A single phenylalanine, set on a β-strand near several aliphatic side chains, distinguished the site examined on the target, a bacterial AMP-binding protein. The sequence used may represent only one domain of that protein.

Target sequence: TEVDYPKEKTIVDLFLEQVSKTPEAIAVVFEGEELSYKELDNRSNQLGHYLQDQGVEPDDLVGICLDRSLEMLIGILGILKSGGAYVPIDPEYPKDRIDYMLDDAGIRLVLSIETSVDVIANREDLS

Starting minibinder, 65 residues: SLPSYIQIYKLFMEIKAIMPGLKIRFGPGFFPDDPEEAAQYLKDNGEISEKEKEEIIKALKKLQQ

A model of the two together, with the target as the first chain:
């Protein structure tokens, strides 16, 4: 059986190193909102586990259709932590076009403001 | 294992392009918005060598053509 670990650091590896060093430091700032490394790590871990529970396997494509926000960053990190690859989708496209793009690419799971409220915000609401 | 930092640098700049105005703290301060300043920041913090910084800057100038 092949063990295929990256030999080089990934963005997730570098992020985790910084979380270990400075968990309380503000990691990101966007439009006046802030998240510490610890908070960003916790939220992206929750999403990553949720995506795996939804059947995301290594290298699966997961759409991300969110407005620009810290939630989008959490989404990106969560998808990467799940082992999947994110595919950005412009939320201003008409839904019929988005649906066509999803079907054409074979994407079965999308994080979006409306449906990702079910994915991300339902998890946050249920906590 | 620092050769991957060029790829990580590119990803940071991609994320910042997707989210204009996003500030990312890395090390003692925020990762600069300006691509050349960002490369210098990584070099000053010991994350990349002078050679790796020069490779990033050459790649940036190529993209600006």
């Amino acid at each position: 059986t092949e063990v295929d670990y990256p030999k080089e650091k990934t963005i997730v590896d570098l992020f985790l190193e910084q979380v270990s060093k400075t968990p309380e430091a503000i990691a990101v700032v966007f439009e006046g909102e802030e998240l510490s490394y610890k908070e960003l790590d916790n939220r992206s871990n929750q999403l990553g586990h949720y995506l795996q529970d939804q059947g995301v396997e290594p290298d699966d494509l997961v759409g991300i259709c969110l407005d620009r926000s810290l939630e989008m960053l959490i989404g990106i990190l969560g998808i990467l932590k799940s082992g999947g690859a994110y595919v950005p989708i412009d939320p201003e496209y008409p839904k019929d076009r988005i649906d066509y793009m999803l079907d054409d690419a074979g994407i079965r799971l999308v994080l979006s403001i409306e449906t990702s409220v079910d994915v991300i915000a339902n998890r946050e609401d249920l906590s | 294992s620092l050769p991957s930092y060029i790829q990580i640098y590119k990803l940071f700049m991609e994320i910042k392009a997707i989210m204009p105005g996003l500030k990312i703290r890395f090390g003692p301060g925020f990762f600069p918005d300006d691509p050349e300043e960002a490369a210098q920041y990584l070099k000053d913090n010991g994350e990349i060598s002078e050679k790796e910084k020069e490779e990033i800057i050459k790649a940036l100038k190529k993209l600006q053509q």

All structures and outcomes described here were model predictions, and experiments might show otherwise. The starting design could not be placed on the target with confidence. Each mutant was made from, and compared with, the best design at that point, called the current lead. All substitutions were in the binder.

## Mutant 1: positions 21 and 26

Substituting G to Q at position 21 and F to Q at position 26 was predicted to be harmful. Two loop residues, one flexible and one aromatic, became polar amides. Neither design had a reliable binding mode, so contacts could not explain the decline.

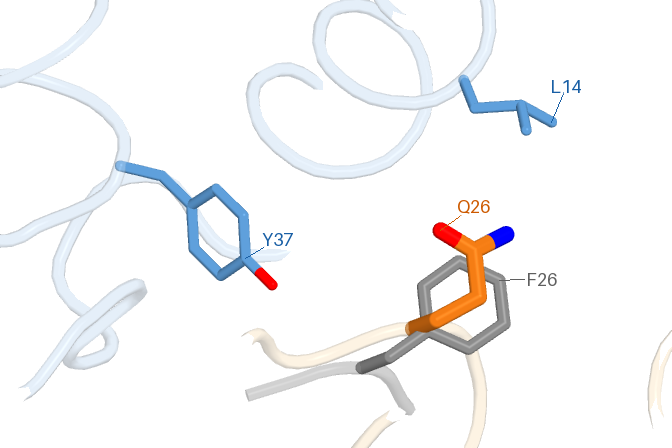
F to Q at position 26, with the old side chain in gray, the new one in orange and target L14 and Y37 in blue. Dashes in these pictures mark polar contacts in a single prediction; the description keeps to bonds found in a majority of the models.

## Mutant 2: position 20

With P to E at position 20, the design ranked lower. A rigid loop residue gave way to a flexible, charged one, and the binder's placement remained uncertain. The starting design stayed the current lead.

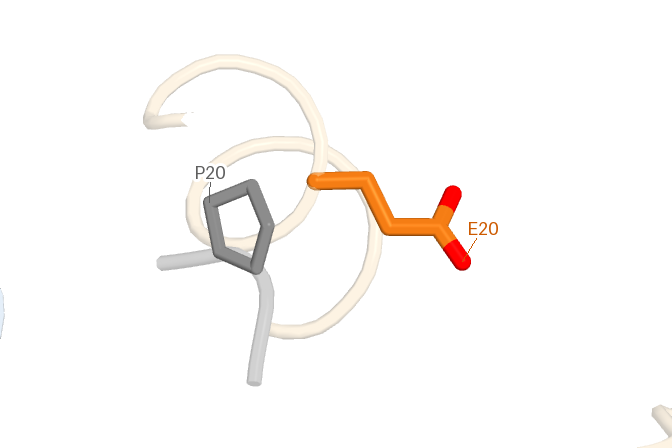
P to E at position 20, with the old binder overlaid on the new pose and no target residue near enough to draw.

## Mutant 3: positions 19 and 20

Combining M to R at position 19 with P to I at position 20 was expected to reduce affinity. The loop acquired a positive charge and a branched hydrophobic side chain but still had no dependable contacts, and the two effects could not be separated.

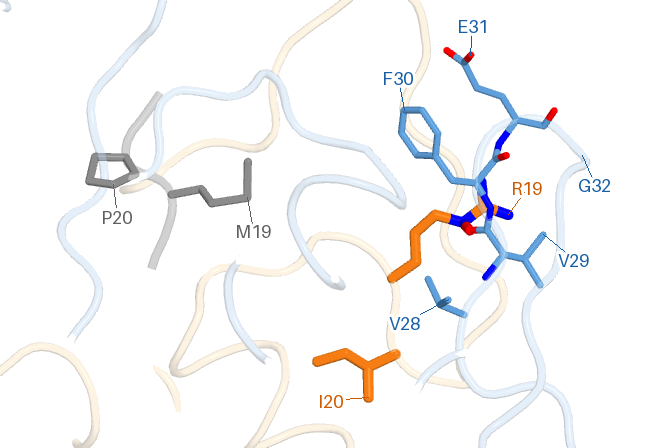
M to R at position 19 and P to I at position 20 near target V28, V29, F30, E31 and G32, with the old binder overlaid on the new pose.

## Mutant 4: positions 20 and 30

The mutant carrying P to Y at position 20 and F to Y at position 30 ranked lower than the starting design. Tyrosine offers both an aromatic face and a hydroxyl, but placing it at these loop positions produced no well-defined complex to interpret.

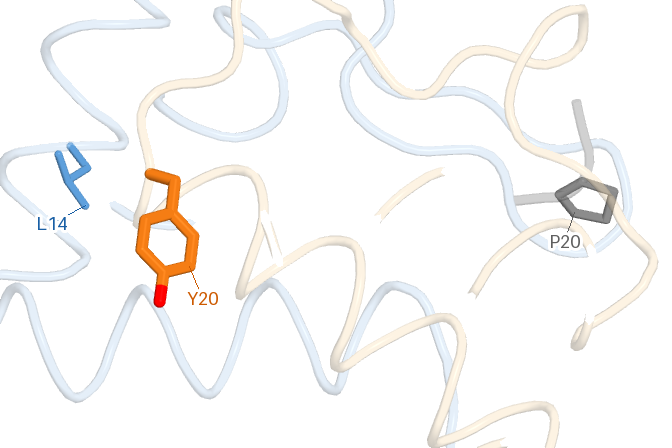
P to Y at position 20 near target L14, with the old binder overlaid on the new pose.

## Mutant 5: position 19

On substitution of M to L at position 19, the modelled interface improved. The binder now adopted a credible position, with L19 in its loop resting against target F30, R68, S69 and M72. Leucine is branched and less flexible than methionine, and it plausibly fitted a patch formed largely by an aromatic ring, a methionine and the aliphatic part of an arginine. This mutant became the current lead.

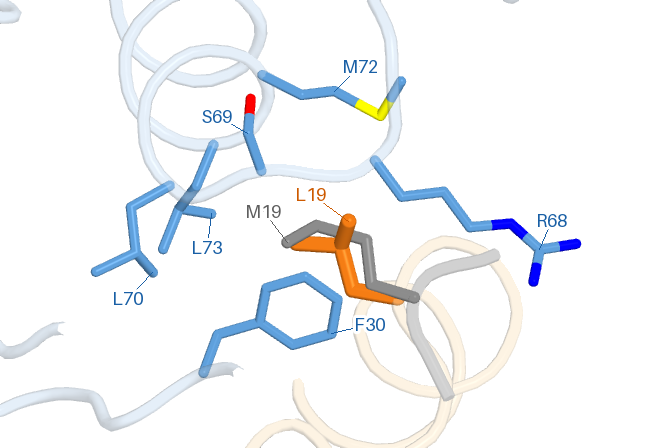
M to L at position 19 among target F30, R68, S69, L70, M72 and L73.

## Mutant 6: position 19

Changing L to Q at position 19 made the modelled interaction much weaker. Leucine had lain against target F30, R68, S69 and M72, whereas the glutamine variant could not be docked reliably. The two side chains are similar in size, which suggested that the patch was poorly suited to a polar amide.

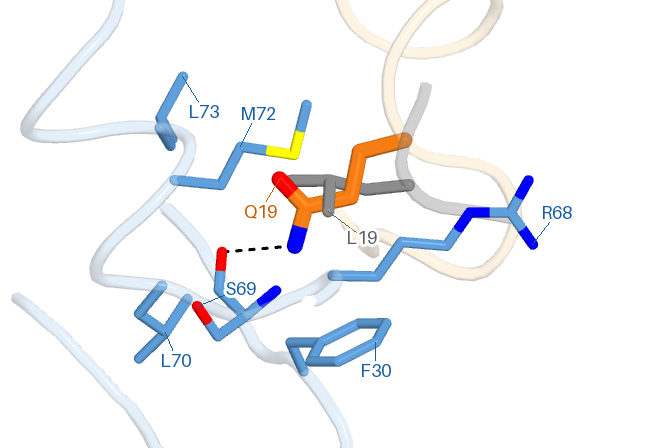
L to Q at position 19, shown with target F30, R68, S69, L70, M72 and L73.

## Mutant 7: position 19

L to E at position 19 was predicted to be very harmful. The defined binding mode disappeared, although target R68 might have offered glutamate a salt bridge. The cost of stripping water from a carboxylate beside target F30 and M72 probably outweighed any such attraction. L19 was retained.

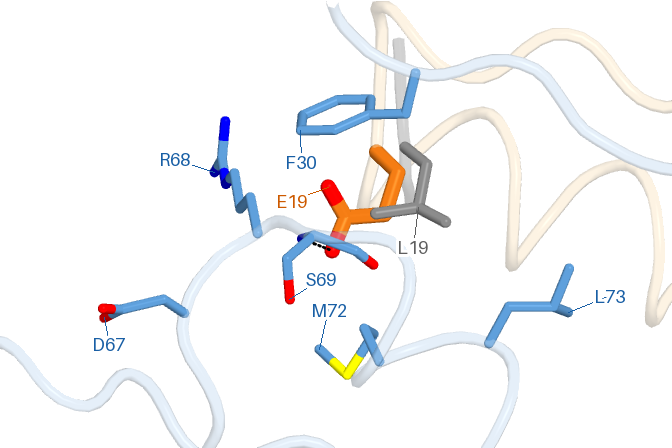
L to E at position 19 beside target F30, D67, R68, S69, M72 and L73.

## Mutant 8: position 20

After P to A at position 20, the modelled interface deteriorated sharply. Proline had leaned on target R68, and with alanine the whole placement became uncertain. Every replacement of P20 so far had fared poorly, so its restricted backbone may have helped to shape the loop that presented L19.

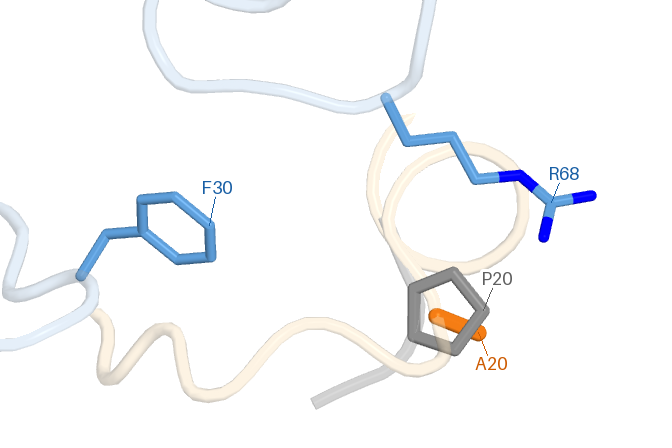
P to A at position 20 with target F30 and R68.

## Mutant 9: position 4

S to V at position 4 was expected to enhance affinity. Serine, early in the binder's first helix, had only grazed target K9, while valine nestled against K9, T10, I11 and L14. Its methyl groups presumably suited this largely aliphatic surface better than a hydroxyl did.

Binder Q7 also gained contact with target I11, whereas binder P20 and L22 lost their contacts with target R68 and V28, respectively. The contact between P20 and R68 therefore appeared dispensable. V4 joined L19 in the current lead.

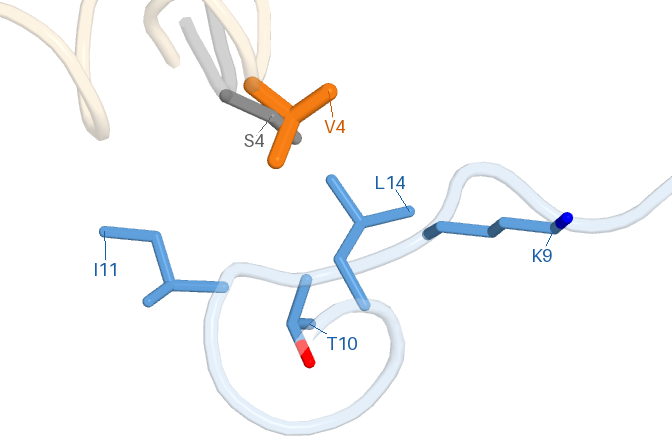
S to V at position 4 with target K9, T10, I11 and L14, the old binder being overlaid on the new pose.

## Mutant 10: position 5

With Y to F at position 5, the design ranked far lower. Tyrosine in the first helix had touched target L14, but phenylalanine made no consistent contact, and neighbouring V4 parted from target T10, I11 and L14. Binder P20 and L22 regained target R68 and V28. Removing one hydroxyl thus seemed to undo much of the preceding rearrangement, although no hydrogen bond to the target accounted for this.

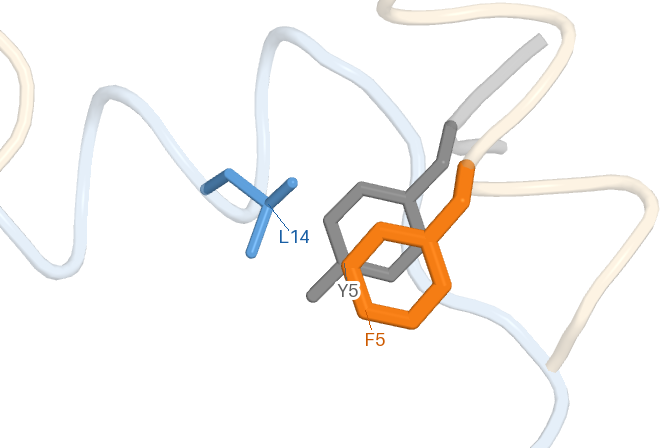
Y to F at position 5 next to target L14.

## Mutant 11: positions 25 and 26

Together, R to K at position 25 and F to L at position 26 greatly weakened the modelled interaction. R25, on the binder's strand, had hydrogen-bonded to the backbone of target I26 and lain against A27 and Y37, while its own backbone bonded to both of those residues. Binder F26 had only brushed target Y37.

The mutant had no trustworthy placement. Lysine keeps the charge but lacks arginine's flat guanidinium group, which may have mattered, though the change at position 26 could also have contributed.

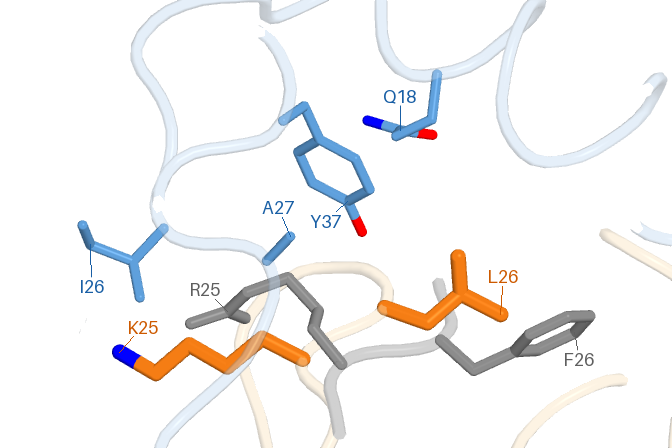
R to K at position 25 and F to L at position 26 with target Q18, I26, A27 and Y37.

## Mutant 12: position 14

E to L at position 14 was expected to reduce affinity substantially. Glutamate in the first helix had formed a hydrogen bond with target Y86, and leucine replaced it with nonpolar contact. Binder V4 also lost target I11, and binder I18 lost target P88. A polar partner for the tyrosine may have held the helix in register in a way that packing alone could not.

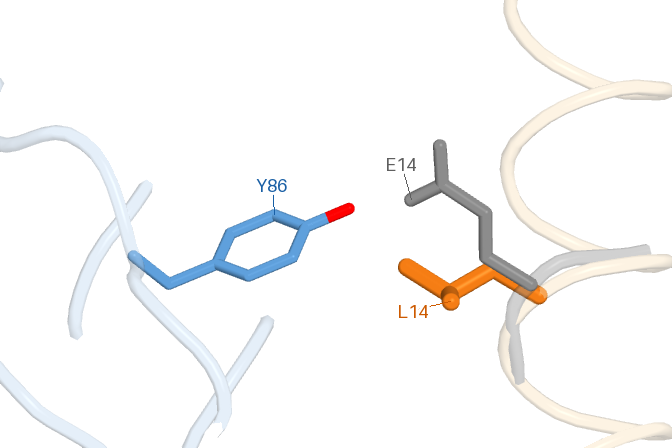
E to L at position 14 beside target Y86.

## Mutant 13: positions 22 and 26

The pairing of L to D at position 22 with F to Y at position 26 ranked much lower. Loop residue L22 had rested on target F30 and binder F26 had skimmed target Y37, but the mutant lacked a dependable orientation. A carboxylate facing an aromatic ring was a plausible cause, though neither substitution was tested alone.

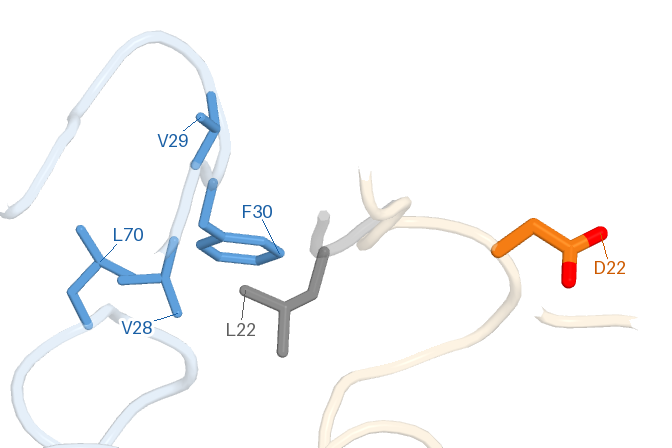
L to D at position 22 near target V28, V29, F30 and L70, with the mutant overlaid on the earlier design's pose.

## Mutant 14: positions 8 and 47

With I to L at position 8 and E to Y at position 47, the modelled interface improved greatly. In the first helix, isoleucine had contacted target I11, whereas leucine, which branches farther from the backbone, reached target L14. Loop position 47 made no persistent target contact before or after.

A better fit at position 8 was one possible explanation, but an indirect effect of Y47 could not be excluded. Both substitutions were carried into the current lead.

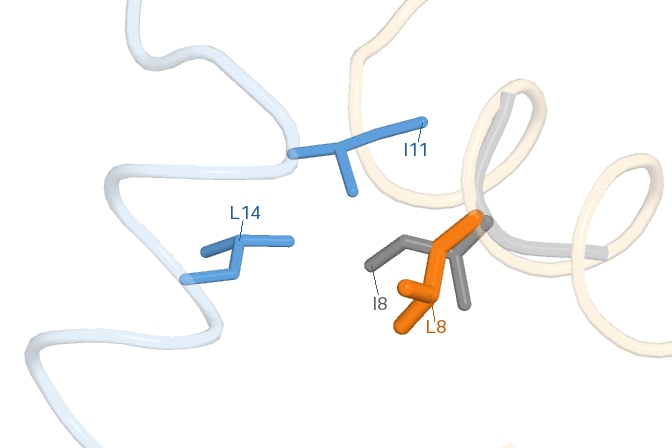
I to L at position 8 with target I11 and L14.

## Mutant 15: positions 19 and 30

L to A at position 19, made with F to M at position 30, was predicted to be strongly harmful. Leucine had engaged target F30, R68 and M72, while alanine made only glancing contact with target F30 and S69. The binder's own F30, in a loop, had lain on target V29, and methionine found no lasting partner.

Binder E14, I15 and K23 also lost packing against target Y86, L73 and V29, respectively, although binder L11 gained target I76. Both substitutions removed hydrophobic contact, so either could have contributed.

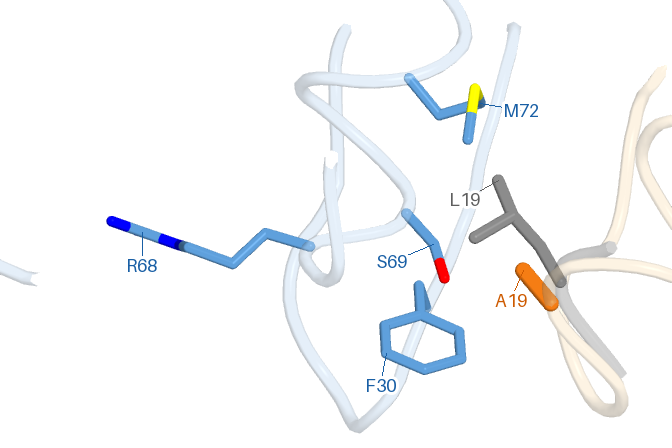
L to A at position 19 facing target F30, R68, S69 and M72.

## Mutant 16: positions 4 and 26

Following V to Y at position 4 and F to L at position 26, the modelled interface deteriorated markedly. Tyrosine kept none of valine's contacts with target K9, T10, I11 and L14, and binder Y5 lost target L14. Binder F26, which in the current lead lay against target Q18, became a leucine that scarcely reached target Y37. Tyrosine may have been too bulky for the space valine filled, but its effect was not isolated.

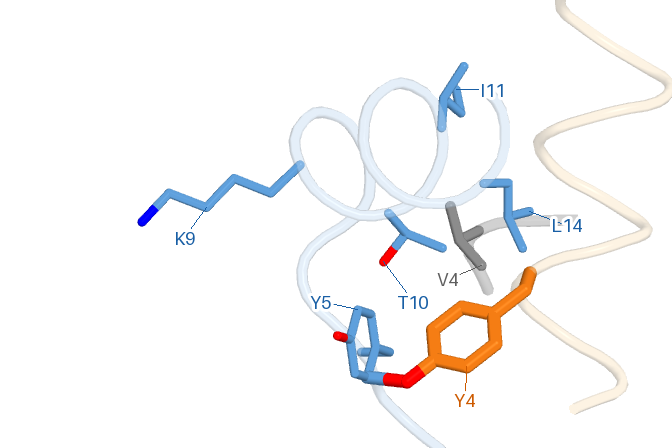
V to Y at position 4 with the target's Y5, K9, T10, I11 and L14.

## Mutant 17: positions 7 and 26

Introducing Q to H at position 7 and F to N at position 26 left the modelled interaction far weaker. Q7 in the first helix had contacted target I11, and F26 had contacted target Q18. With a less adaptable ring at one position and a small amide at the other, the complex was no longer predicted with confidence. Which change mattered more remained unresolved.

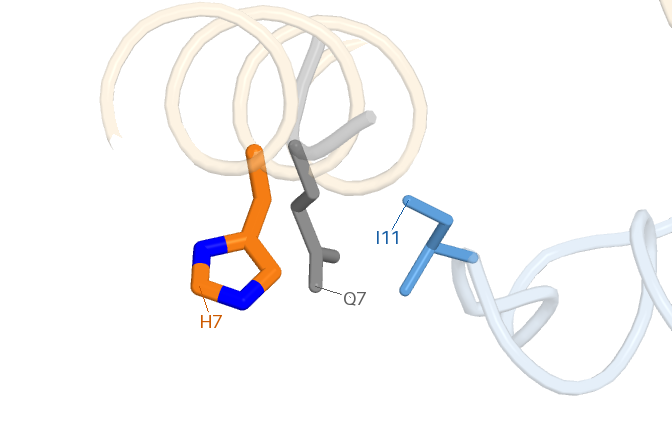
Q to H at position 7 beside target I11.

## Mutant 18: position 7

The mutant with Q to E at position 7 ranked lower. Glutamate kept glutamine's contact with target I11. Elsewhere, binder F26 gained target L14, the backbone of binder G27 formed a hydrogen bond to target Q18, and binder K23 lost its packing against target V29. These shifts did not clearly explain the decline, though a charge beside hydrophobic I11 may have been less favorable than a neutral amide.

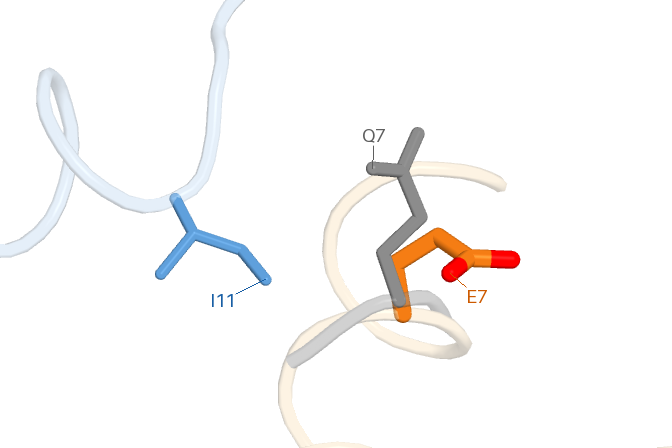
Q to E at position 7 beside target I11.

## The final design and the target's preferences

Mutant 14 was the best design overall and ranked far higher than the start. It carried S to V at position 4, I to L at position 8, M to L at position 19 and E to Y at position 47, and its interface was predicted with confidence.

Final sequence: SLPVYIQLYKLFMEIKAILPGLKIRFGPGFFPDDPEEAAQYLKDNGYISEKEKEEIIKALKKLQQ

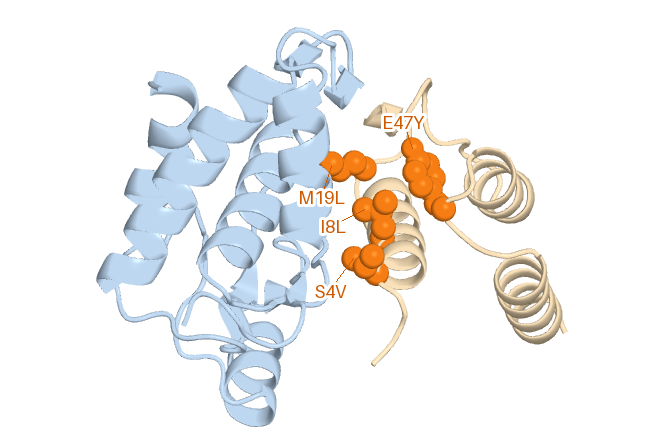
The final complex, with the target in pale blue, the binder in pale orange and side chains that differ from the start as orange spheres.

The predictions favored a binder that covered the target's hydrophobic surface with a helix and the following loop. At one end, V4, Y5, Q7, L8 and L11 gathered around target I11 and L14, with compact, nonpolar valine preferred at position 4, tyrosine at 5 and neutral glutamine at 7. Farther along, I15 and I18 covered target M72, L73, I76 and P88, while L19 and L22 met target F30. Leucine at position 19 had the clearest support, whereas L8 and Y47 were supported only as a pair.

Polar contacts complemented this packing. The models favored a hydrogen-bonding glutamate at position 14 opposite target Y86, and a strand whose K23 and R25 paired with the backbone of target V29 and A27, with the arginine also bonding to the backbone of I26.

The predictions disfavored polar or charged side chains at position 19, a negative charge at 7, leucine at 14, and loss of either P20 or the Y5 hydroxyl. Evidence against a bulky residue at 4, alanine at 19, aspartate at 22, or replacing binder R25, F26 or F30 came only from double mutants and was less certain.